User: Which sequences are we working from?

Expert: The target is a cyclin-like domain-containing protein from Mesangiospermae, possibly just one domain of it. The binder is a nanobody, and both chains are numbered sequentially, not by an antibody scheme.

Target: MKILGEALKLCQPINSNSISVHRPRFCTLLQLNKSAQELAAHIGEVVINKCFCTRRNPISISAADIYLACQLEDKRKTQAEICKVTGLTEVTLCKVYKELQQCPP

Starting binder: EVQLVESGGGVVQPGGSLRLSCVASRIDFSSFIRAWYRQTPGNQRDWLATIYKSGGAIYADSVKGRFTVSRDNAKNTVYLQMNSLRPEDTALYYCRDIASDYWGQGTLVTVSS

Predicted complex (target, then binder):
């Protein structure tokens, strides 16, 4: 039962609202257009719906979603730029981004 | 070295359908996120769709409802099913592996009456 309780706790990134609150602000500060912002929002939905719950806080997830959206739309934002806006370390962003790419079935 | 090879392009009439394939040359190539793009002359490449290894997919608004991306992980292949094609879908279509930033050579799709 201890493992189940921890798994339920880990699966509580019910912070989807928190993710959606942070993402528009970060996108504005990064000067991203509507297309990139919408793509980042959709990535966040896929992560929540198709991936095992992550232990990461909503700021980290939002930052990784934005970074992936930028890579997809070739907007040439560096991890450093995203970290400056979000307050994350580059190490943290890199780890969350890699986890995002490896969503388990 | 990994190569991505797109195939399935051709000439099709408006309203028609076409299925593109993107095969990675190495089985051990870890491709968790693959994406489709297209490019018309003189323009930047436009992102169309992305698929995760898990099967989750995201689409650009311009193709949502008409295009479907899928994958066969055993064959290391990603597909783009294109339905209800329009003349503005005429372009060179590229497959991209996001992690490695490798691109294929492209496959041409022409939609004309």
């Amino acid at each position: 039962m201890k493992i189940l309780g921890e798994a339920l706790k880990l699966c509580q990134p019910i912070n989807s609202n928190s993710i959606s609150v942070h993402r528009p602000r970060f996108c504005t500060l990064l000067q991203l257009n509507k297309s990139a912002q919408e793509l980042a929002a959709h990535i966040g939905e896929v992560v929540i719906n198709k991936c095992f719950c992550t232990r990461r806080n909503p700021i980290s997830i939002s930052a990784a979603d934005i970074y992936l959206a930028c890579q997809l739309e070739d907007k040439r934002k560096t991890q450093a730029e995203i970290c400056k806006v979000t307050g994350l370390t580059e190490v943290t962003l890199c780890k969350v981004y890699k986890e995002l790419q490896q969503c388990p079935p | 070295e990994v190569q991505l090879v797109e195939s399935g392009g051709g000439v099709v009439q408006p309203g028609g359908s076409l299925r593109l394939s993107c095969v990675a040359s190495r089985i051990d190539f870890s491709s968790f996120i693959r994406a489709w793009y297209r490019q018309t002359p003189g323009n930047q490449r436009d992102w169309l769709a992305t698929i995760y290894k898990s099967g989750g997919a995201i689409y650009a608004d311009s193709v949502k409802g008409r295009f479907t991306v899928s994958r066969d992980n055993a064959k290391n292949t990603v597909y783009l099913q294109m339905n209800s094609l329009r003349p503005e879908d005429t372009a060179l279509y590229y497959c991209r592996d996001i992690a490695s930033d490798y691109w294929g050579q492209g496959t041409l799709v022409t939609v004309s009456s």

User: Where on the target does the binder sit, and how firm is the evidence?

Expert: The site combines helix residues, among them Leu39, His42, Ile43, Val46, Val47, Leu68, Gln71, Leu72, Leu100, Gln101 and Gln102, with loop residues Asp74, Arg76, Cys103, Pro104 and Pro105. It is largely greasy, with polar and charged edges. Every structure and every binding outcome here is computed; nothing has been measured.

User: Take the starting design as the first parent, and change three residues in its CDR2 loop: p.Tyr52Leu, p.Ser54Phe and p.Ile58Leu. Is this variant worse at binding than the parent?

Expert: No, it is predicted to be far better, and it becomes the new parent. The starting design has no reliable modelled placement, so its old contacts can't be read. Now Leu52 rests on target Leu100 and Gln101, Phe54 on Gln102, and Leu58 on Ile43 and Val46. Greasy side chains plausibly suit this apolar surface, though the three mutations can't be ranked.

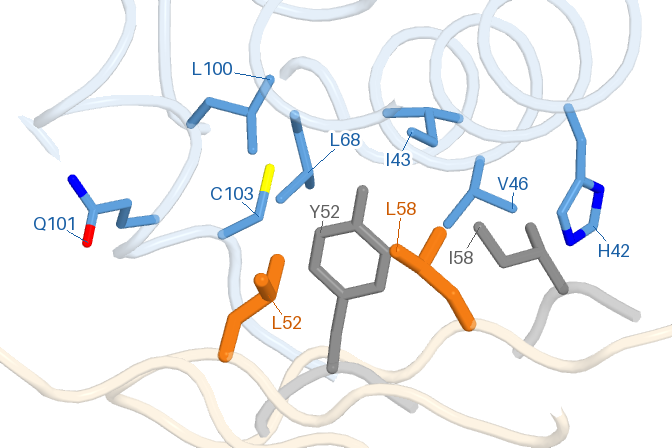
Close-up of p.Tyr52Leu and p.Ile58Leu near target residues His42, Ile43, Val46, Leu68, Leu100, Gln101 and Cys103, with old side chains gray, new ones orange and target residues blue. These views use one predicted model apiece and draw its polar contacts as dashes; a bond that most other predictions lack is treated as absent in the text.

User: Next come p.Ile33Tyr in CDR1, with p.Gly55Tyr and p.Gly56Met in CDR2. Does that compromise binding relative to the parent?

Expert: Yes, severely, by prediction, so the parent stays. In the parent, Ile33 lies against target Gln101, Gly55 is only lightly in touch with Cys103, Pro104 and Pro105, and Gly56 pairs backbone to backbone with Cys103. The variant has no dependable placement. Bulk replacing two glycines may crowd the loop, but the mutations aren't separated.

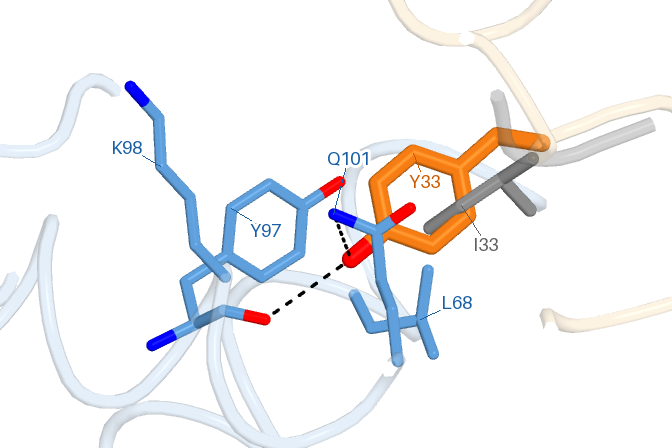
Close-up of p.Ile33Tyr near target residues Leu68, Tyr97, Lys98 and Gln101.

User: Could you tell me how binding shifts, if at all, with p.Ile33Thr, p.Leu52Phe and p.Phe54Ser together?

Expert: It shifts downward in the predictions, and the parent is kept. Thr33 hydrogen-bonds to target Gln101 where Ile33 packed. Phe52 reaches more than Leu52 did, adding Leu68 and Cys103 to Leu100 and Gln101. Ser54 still meets Gln102 and bonds to the backbone of Cys103. Elsewhere, Lys53 loses its backbone bond with Gln101, Ile98 its contact with Gln71, and Asp101 its salt bridge with Arg76. Those losses may outweigh the gains.

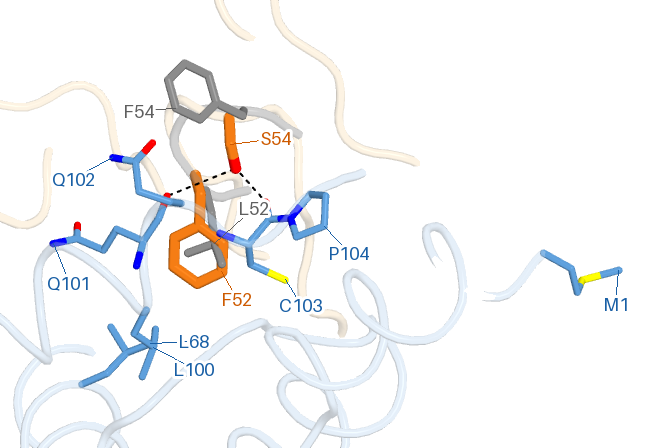
Close-up of p.Phe54Ser and p.Leu52Phe near target residues Met1, Leu68, Leu100, Gln101, Gln102, Cys103 and Pro104.

User: Staying in CDR2, consider p.Phe54Asn, p.Gly56Lys and p.Tyr59Phe. Would one anticipate this variant to bind less well than the parent?

Expert: Yes, much weaker binding is anticipated from the modelling, and the parent stands. It has Phe54 against target Gln102, Gly56 in its backbone pairing with Cys103, and the backbone of Tyr59 bonded to His42. No trustworthy placement emerges for the variant. Asn54 is polar where Phe54 was greasy, which may contribute, but the blame can't be divided.

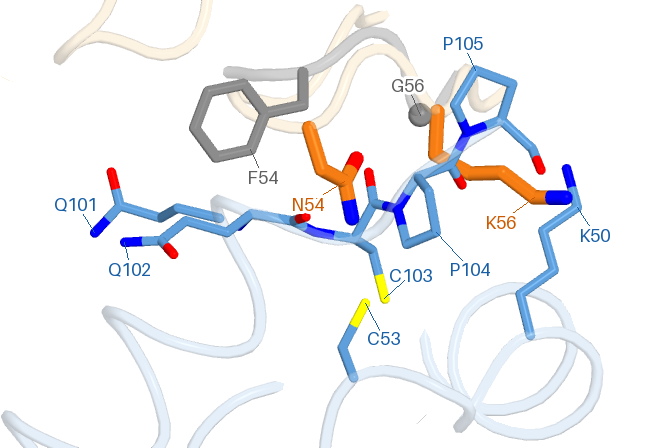
Close-up of p.Phe54Asn and p.Gly56Lys, with the variant laid onto the parent's pose, near target residues Lys50, Cys53, Gln101, Gln102, Cys103, Pro104 and Pro105.

User: If we swap in p.Leu52Ala, p.Phe54Trp and p.Gly55Phe, does the binder hold onto the target any differently?

Expert: Yes, it is predicted to lose much of its hold, so the parent remains. The binder shifts. Ala52 has no lasting contact, Trp54 meets the target's own Phe52 and Cys103, and Phe55 covers Val46 and Leu68. Backbone bonds from Lys53, Gly56 and Tyr59 disappear, and binder Asp61 comes near target Glu38, which has the same charge. The new aromatic contacts apparently don't repay those losses.

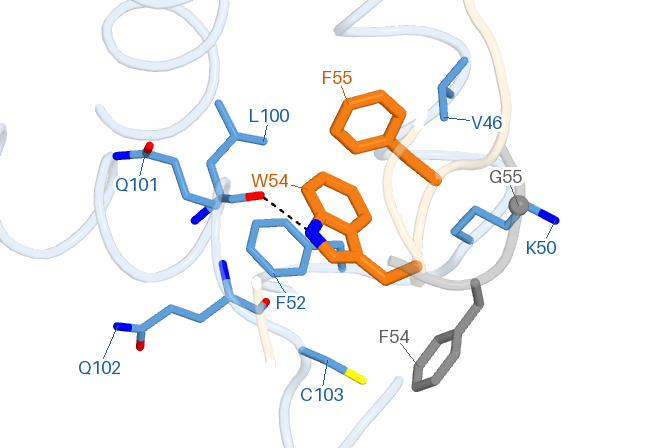
Close-up of p.Phe54Trp and p.Gly55Phe, with the old binder laid onto the new pose, near target residues Val46, Lys50, Phe52, Leu100, Gln101, Gln102 and Cys103.

User: What about p.Ile33Val in CDR1 with p.Ile98Glu and p.Asp101Ala in CDR3? Is that variant worse at binding than the parent?

Expert: Yes, far worse by prediction, and the parent is unchanged. There, Ile98 sits against target Gln71 and Leu72, while Asp101 forms a salt bridge with Arg76 despite having like-charged Asp74 nearby. The variant can't be placed with confidence. Glu98 puts a charge where a greasy side chain sat, and Ala101 can't form the salt bridge; either could hurt.

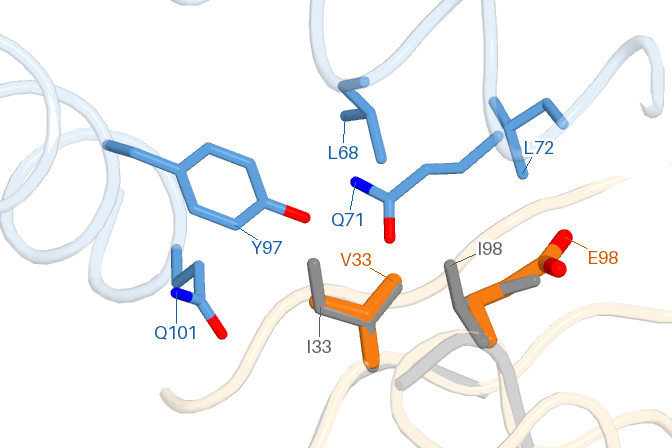
Close-up of p.Ile98Glu and p.Ile33Val, with the variant laid onto the parent's pose, near target residues Leu68, Gln71, Leu72, Tyr97 and Gln101.

User: Does combining p.Ser30Thr in CDR1 with p.Leu52Ser and p.Leu58Val in CDR2 compromise binding?

Expert: Yes, the modelled loss is large, and the parent carries on. The binder adopts a different pose. Ser52 touches target Leu72 and bonds to its backbone, giving up Leu100 and Gln101. Val58 also moves to Leu72, away from Ile43 and Val46. Residue 30 has no lasting contact before or after. The smaller side chains at 52 and 58 may anchor the original pose less well.

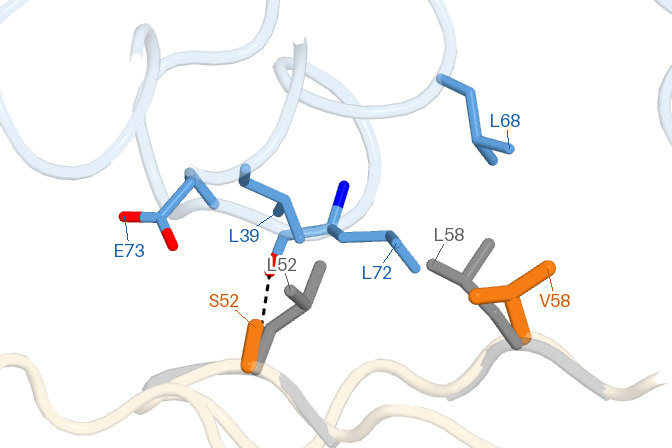
Close-up of p.Leu52Ser and p.Leu58Val, with the old binder laid onto the new pose, near target residues Leu39, Leu68, Leu72 and Glu73.

User: And how does binding shift, if at all, with p.Ile33Tyr, p.Phe54Tyr and p.Leu58Val?

Expert: It shifts sharply downward in the predictions; the parent holds. The contacts at stake are Ile33 with target Gln101, Phe54 with Gln102, and Leu58 with Ile43 and Val46. With no firm placement for the variant, the contacts don't show which mutation does the damage.

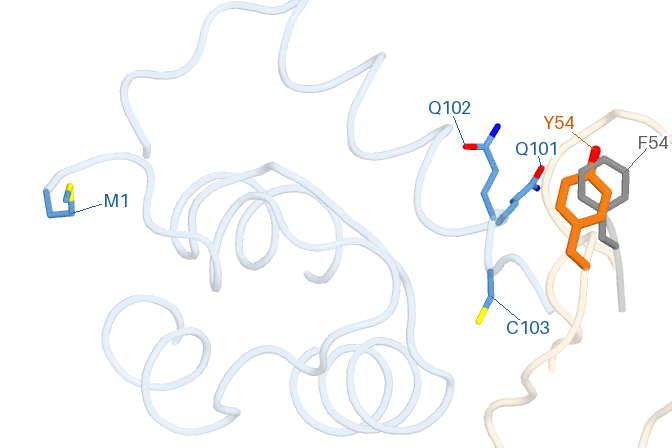
Close-up of p.Phe54Tyr near target residues Met1, Gln101, Gln102 and Cys103.

User: Now p.Gly55Val and p.Gly56Met in CDR2, plus p.Ile98His in CDR3. Would one anticipate weaker binding than the parent's?

Expert: Yes, much weaker binding is expected computationally, and the parent stays in place. Its Gly55 lies lightly by target Cys103, Pro104 and Pro105, its Gly56 shares a backbone bond with Cys103, and its Ile98 covers Gln71 and Leu72. The variant's placement is unreliable. His98 is more polar than isoleucine, a possible mismatch with Leu72, but the glycine changes are equally suspect.

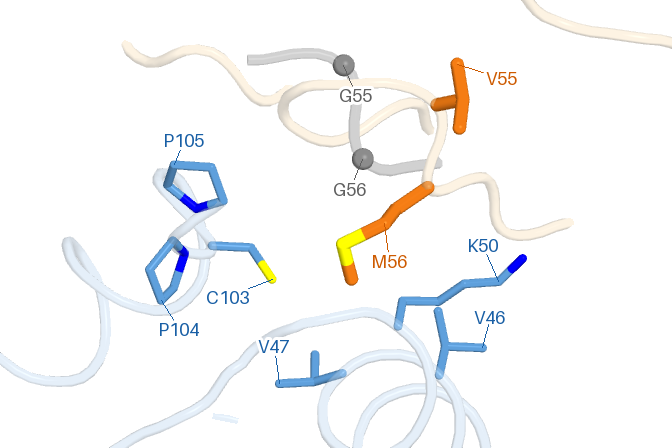
Close-up of p.Gly56Met and p.Gly55Val near target residues Val46, Val47, Lys50, Cys103, Pro104 and Pro105.

User: If we swap in p.Phe54Tyr, p.Gly56Ala and p.Ile98Gly, does the hold change?

Expert: Yes, it is predicted to loosen, so the parent is retained. Tyr54 keeps the contact with target Gln102. Ala56 touches Cys103 but lacks the backbone bond, and Gly98 offers a backbone bond to Arg76 in place of packing on Gln71 and Leu72. Ile33 gains Leu68 and Leu58 gains His42, while framework Trp47 loses Leu72. Glycine's missing side chain probably costs greasy contact at 98.

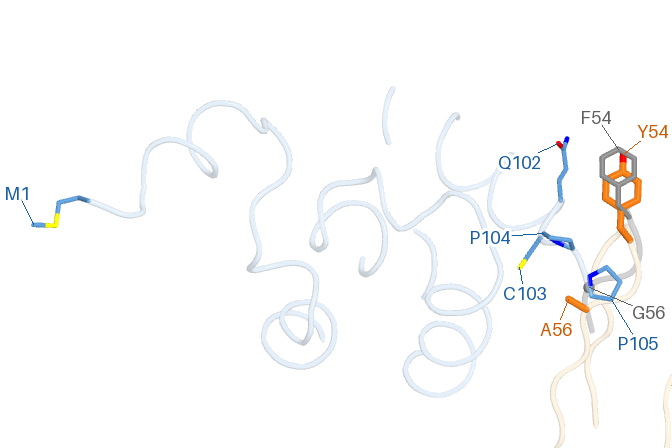
Close-up of p.Phe54Tyr and p.Gly56Ala near target residues Met1, Gln102, Cys103, Pro104 and Pro105.

User: Is the variant with p.Gly55Trp and p.Tyr59Thr in CDR2 and p.Arg96Leu in CDR3 worse at binding than the parent?

Expert: Yes, far worse in the modelling, and the parent persists. Its Arg96 bonds to the backbone of target Gln71 and forms a salt bridge with Asp74, though like-charged Arg76 is near. Gly55 has only light contact, and Tyr59 bonds to His42 through its backbone. The variant has no clear placement. Uncharged Leu96 can't make that salt bridge, one likely cost among three mutations.

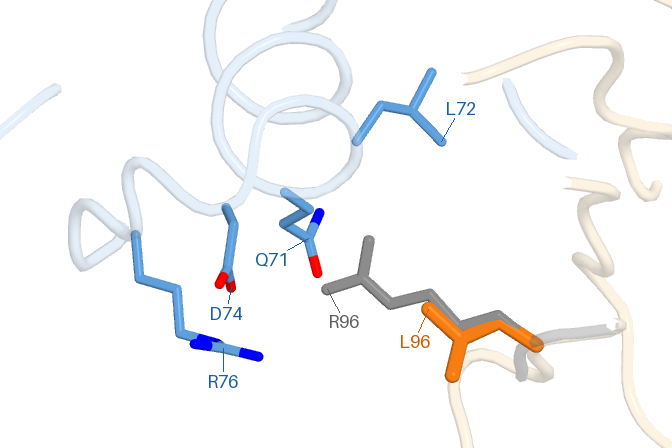
Close-up of p.Arg96Leu, with the variant laid onto the parent's pose, near target residues Gln71, Leu72, Asp74 and Arg76.

User: Does p.Arg96Tyr, together with p.Gly56Ile and p.Ala57Leu in CDR2, compromise binding?

Expert: Yes, heavily, according to the predictions; the parent is still the one to build on. Again Arg96's links to target Gln71 and Asp74 are at stake, along with Gly56's backbone bond to Cys103 and Ala57's faint contact with Val46. No placement is convincing. Tyr96 lacks arginine's positive charge for Asp74, but the two CDR2 mutations may matter as well.

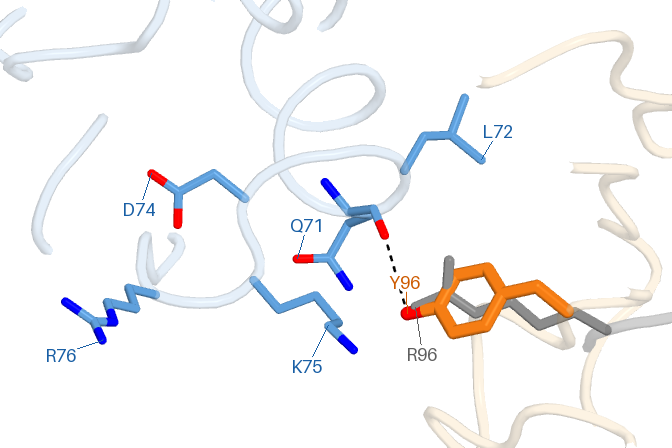
Close-up of p.Arg96Tyr near target residues Gln71, Leu72, Asp74, Lys75 and Arg76.

User: How does binding shift, if at all, with p.Ile33Asp, p.Thr50Val and p.Tyr59Ser?

Expert: It shifts far downward by prediction, leaving the parent as it was. Asp33 bonds to target Tyr97 and Gln101, Val50 firms up a faint contact with Leu72, and Ser59 keeps the backbone bond to His42. Leu52 also gains Leu68, and Phe54 gains Gln101. Against that, Lys53 and Gly56 lose their backbone bonds with Gln101 and Cys103, which may explain part of the drop.

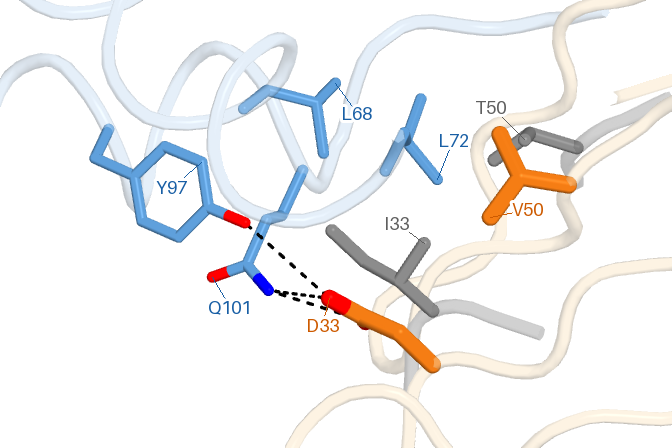
Close-up of p.Ile33Asp and p.Thr50Val near target residues Leu68, Leu72, Tyr97 and Gln101.

User: Would one anticipate p.Ile33Asn, p.Leu52Phe and p.Ile98Val to bind less well than the parent?

Expert: Yes, much less well in the computed picture, and the parent is kept. The parent's contacts here are Ile33 on target Gln101, Leu52 on Leu100 and Gln101, and Ile98 on Gln71 and Leu72. The variant yields no reliable pose, so its contacts can't explain the drop or single out a mutation.

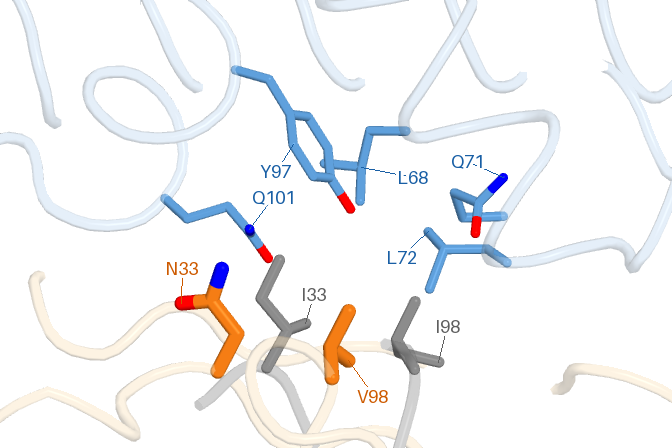
Close-up of p.Ile98Val and p.Ile33Asn near target residues Leu68, Gln71, Leu72, Tyr97 and Gln101.

User: If we swap in p.Ala35Ser from CDR1, p.Tyr59Met from CDR2 and p.Ile98Phe from CDR3, does the binder hold on differently?

Expert: Yes, it is predicted to lose its hold badly; the parent remains. Ala35 only grazes target Leu72, Tyr59 gives a backbone bond to His42, and Ile98 covers Gln71 and Leu72. The variant can't be confidently docked. Phe98 is greasy but larger than isoleucine, so size may be a problem there, though this combination can't prove it.

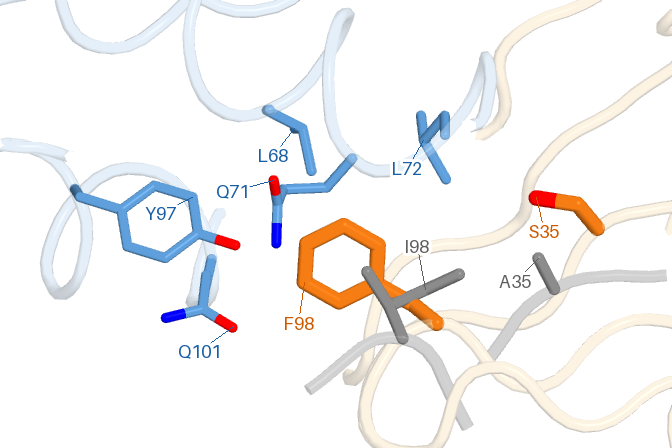
Close-up of p.Ile98Phe and p.Ala35Ser near target residues Leu68, Gln71, Leu72, Tyr97 and Gln101.

User: Is a variant with p.Ile33Asn, p.Gly55Met and p.Ala57Arg worse at binding than the parent?

Expert: Yes, far worse by prediction, so the parent continues. The pose shifts. Asn33 bonds to target Gln101, but Met55 and Arg57 find no stable partner. Thr50 gains Leu72, while backbone bonds from Gly56 to Cys103 and Tyr59 to His42 vanish, as does Arg96's salt bridge with Asp74. Losing those polar anchors probably outweighs the gains.

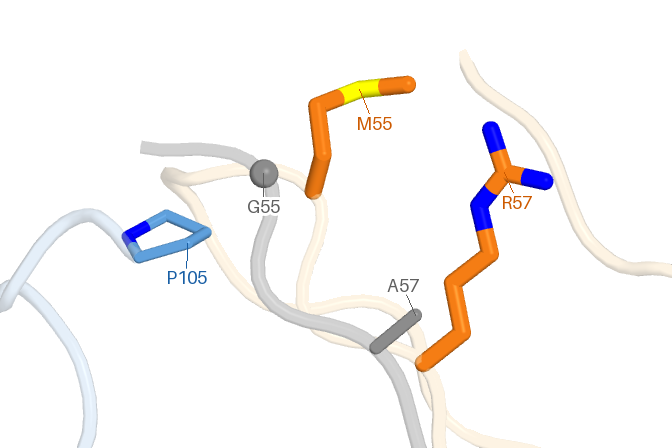
Close-up of p.Gly55Met and p.Ala57Arg near target residue Pro105.

User: Back to CDR2 alone: p.Leu52Phe, p.Lys53Ile and p.Phe54Ala. Does this compromise binding?

Expert: No, it is a predicted improvement, and all three mutations carry forward in a new parent. Phe52 spans target Val47, Leu68, Leu100, Gln101 and Cys103, well beyond Leu52's reach. Ile53 keeps the backbone bond with Gln101 and packs on both Gln101 and Gln102. Ala54 still touches Gln102, and Leu58 adds His42. The broader greasy contact of Phe52 plausibly helps, but the mutations arrive together.

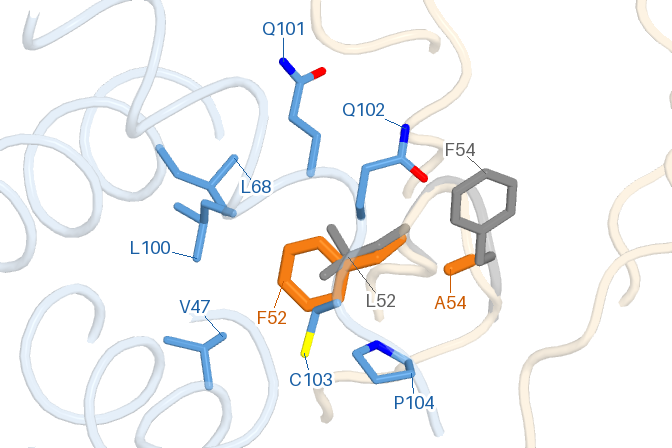
Close-up of p.Leu52Phe and p.Phe54Ala near target residues Val47, Leu68, Leu100, Gln101, Gln102, Cys103 and Pro104.

User: From that parent, how does binding shift, if at all, with p.Phe52Val, p.Leu58Tyr and p.Ala99Thr, the last in CDR3?

Expert: It shifts steeply downward in the predictions, and the parent stays. Val52 keeps only target Gln101 of Phe52's five partners. Tyr58 holds Ile43 and Val46 but drops His42, and Thr99 loses a faint touch on Arg76. Thr50 gains Leu72, while Ile53 loses Gln102. Valine's smaller side chain likely explains the shrunken contact at 52.

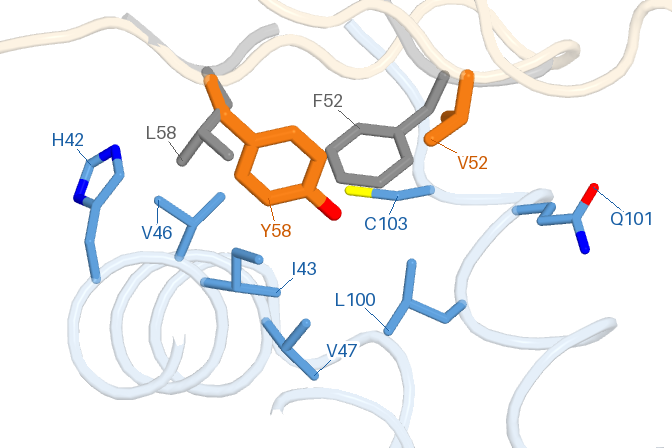
Close-up of p.Leu58Tyr and p.Phe52Val near target residues His42, Ile43, Val46, Val47, Leu100, Gln101 and Cys103.

User: And p.Ile33Asn, p.Ala54Gly and p.Ser100Asn, spanning all three loops? Would one anticipate weaker binding?

Expert: Yes, weaker binding is anticipated by the modelling, and the parent is retained. Asn33 both packs on and bonds to target Gln101. Gly54 makes a backbone bond with Gln101 but gives up Ala54's contact with Gln102, having no side chain to offer. Residue 100 has no lasting contact either way. The polar swap at 33 may also cost something.

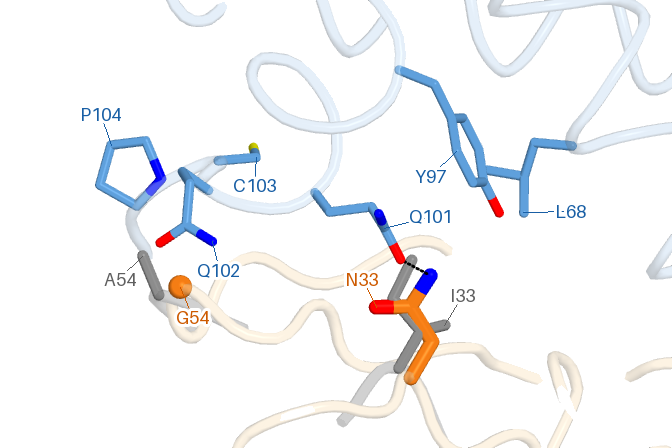
Close-up of p.Ala54Gly and p.Ile33Asn near target residues Leu68, Tyr97, Gln101, Gln102, Cys103 and Pro104.

User: So which design finishes on top?

Expert: The variant that brought in Phe52, Ile53 and Ala54, which also carries Leu58 from the first round. It is predicted to bind far better than the starting design, with a confident modelled interface.

Final binder: EVQLVESGGGVVQPGGSLRLSCVASRIDFSSFIRAWYRQTPGNQRDWLATIFIAGGALYADSVKGRFTVSRDNAKNTVYLQMNSLRPEDTALYYCRDIASDYWGQGTLVTVSS

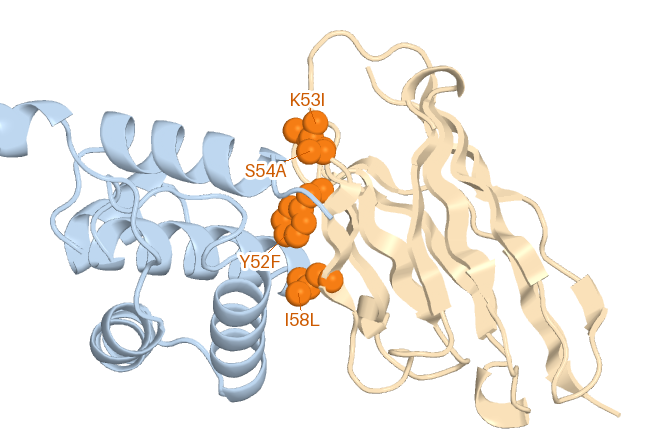
The whole final complex, with the target pale blue, the binder pale orange, and the side chains that differ from the start as orange spheres.

User: What, then, does this target want from a binder?

Expert: The predictions favor a greasy CDR2 centre. Position 52 wants a sizeable apolar side chain: Phe and Leu appear in the successive best designs, while Ala, Ser and Val appear only in weaker variants. Phe52 is no guarantee, since it also appears in two of those. Leu58 suits target His42, Ile43 and Val46, and Ile53 serves Gln101 and Gln102. Position 54 can be small, as Ala54 shows, but its best choice may depend on its neighbors.

Keep Gly56 for its backbone bond with Cys103, and Gly55 beside it; every replacement tried at either sits in a weaker variant. Tyr59 bonds to His42 through its backbone, so its side chain's role is unclear. Ile is the favored residue at 33 and 98, against Gln101 and against Gln71 and Leu72. In CDR3, keep Arg96 for Asp74 and Asp101 for Arg76. Framework residues Tyr37 and Trp47 add support around Leu39 and Leu72.

Avoid bulk at the two glycines, charge at 33 or 98, and loss of the charged pair in CDR3. Hold these as leanings: mutations were always combined, so no single position is proven decisive.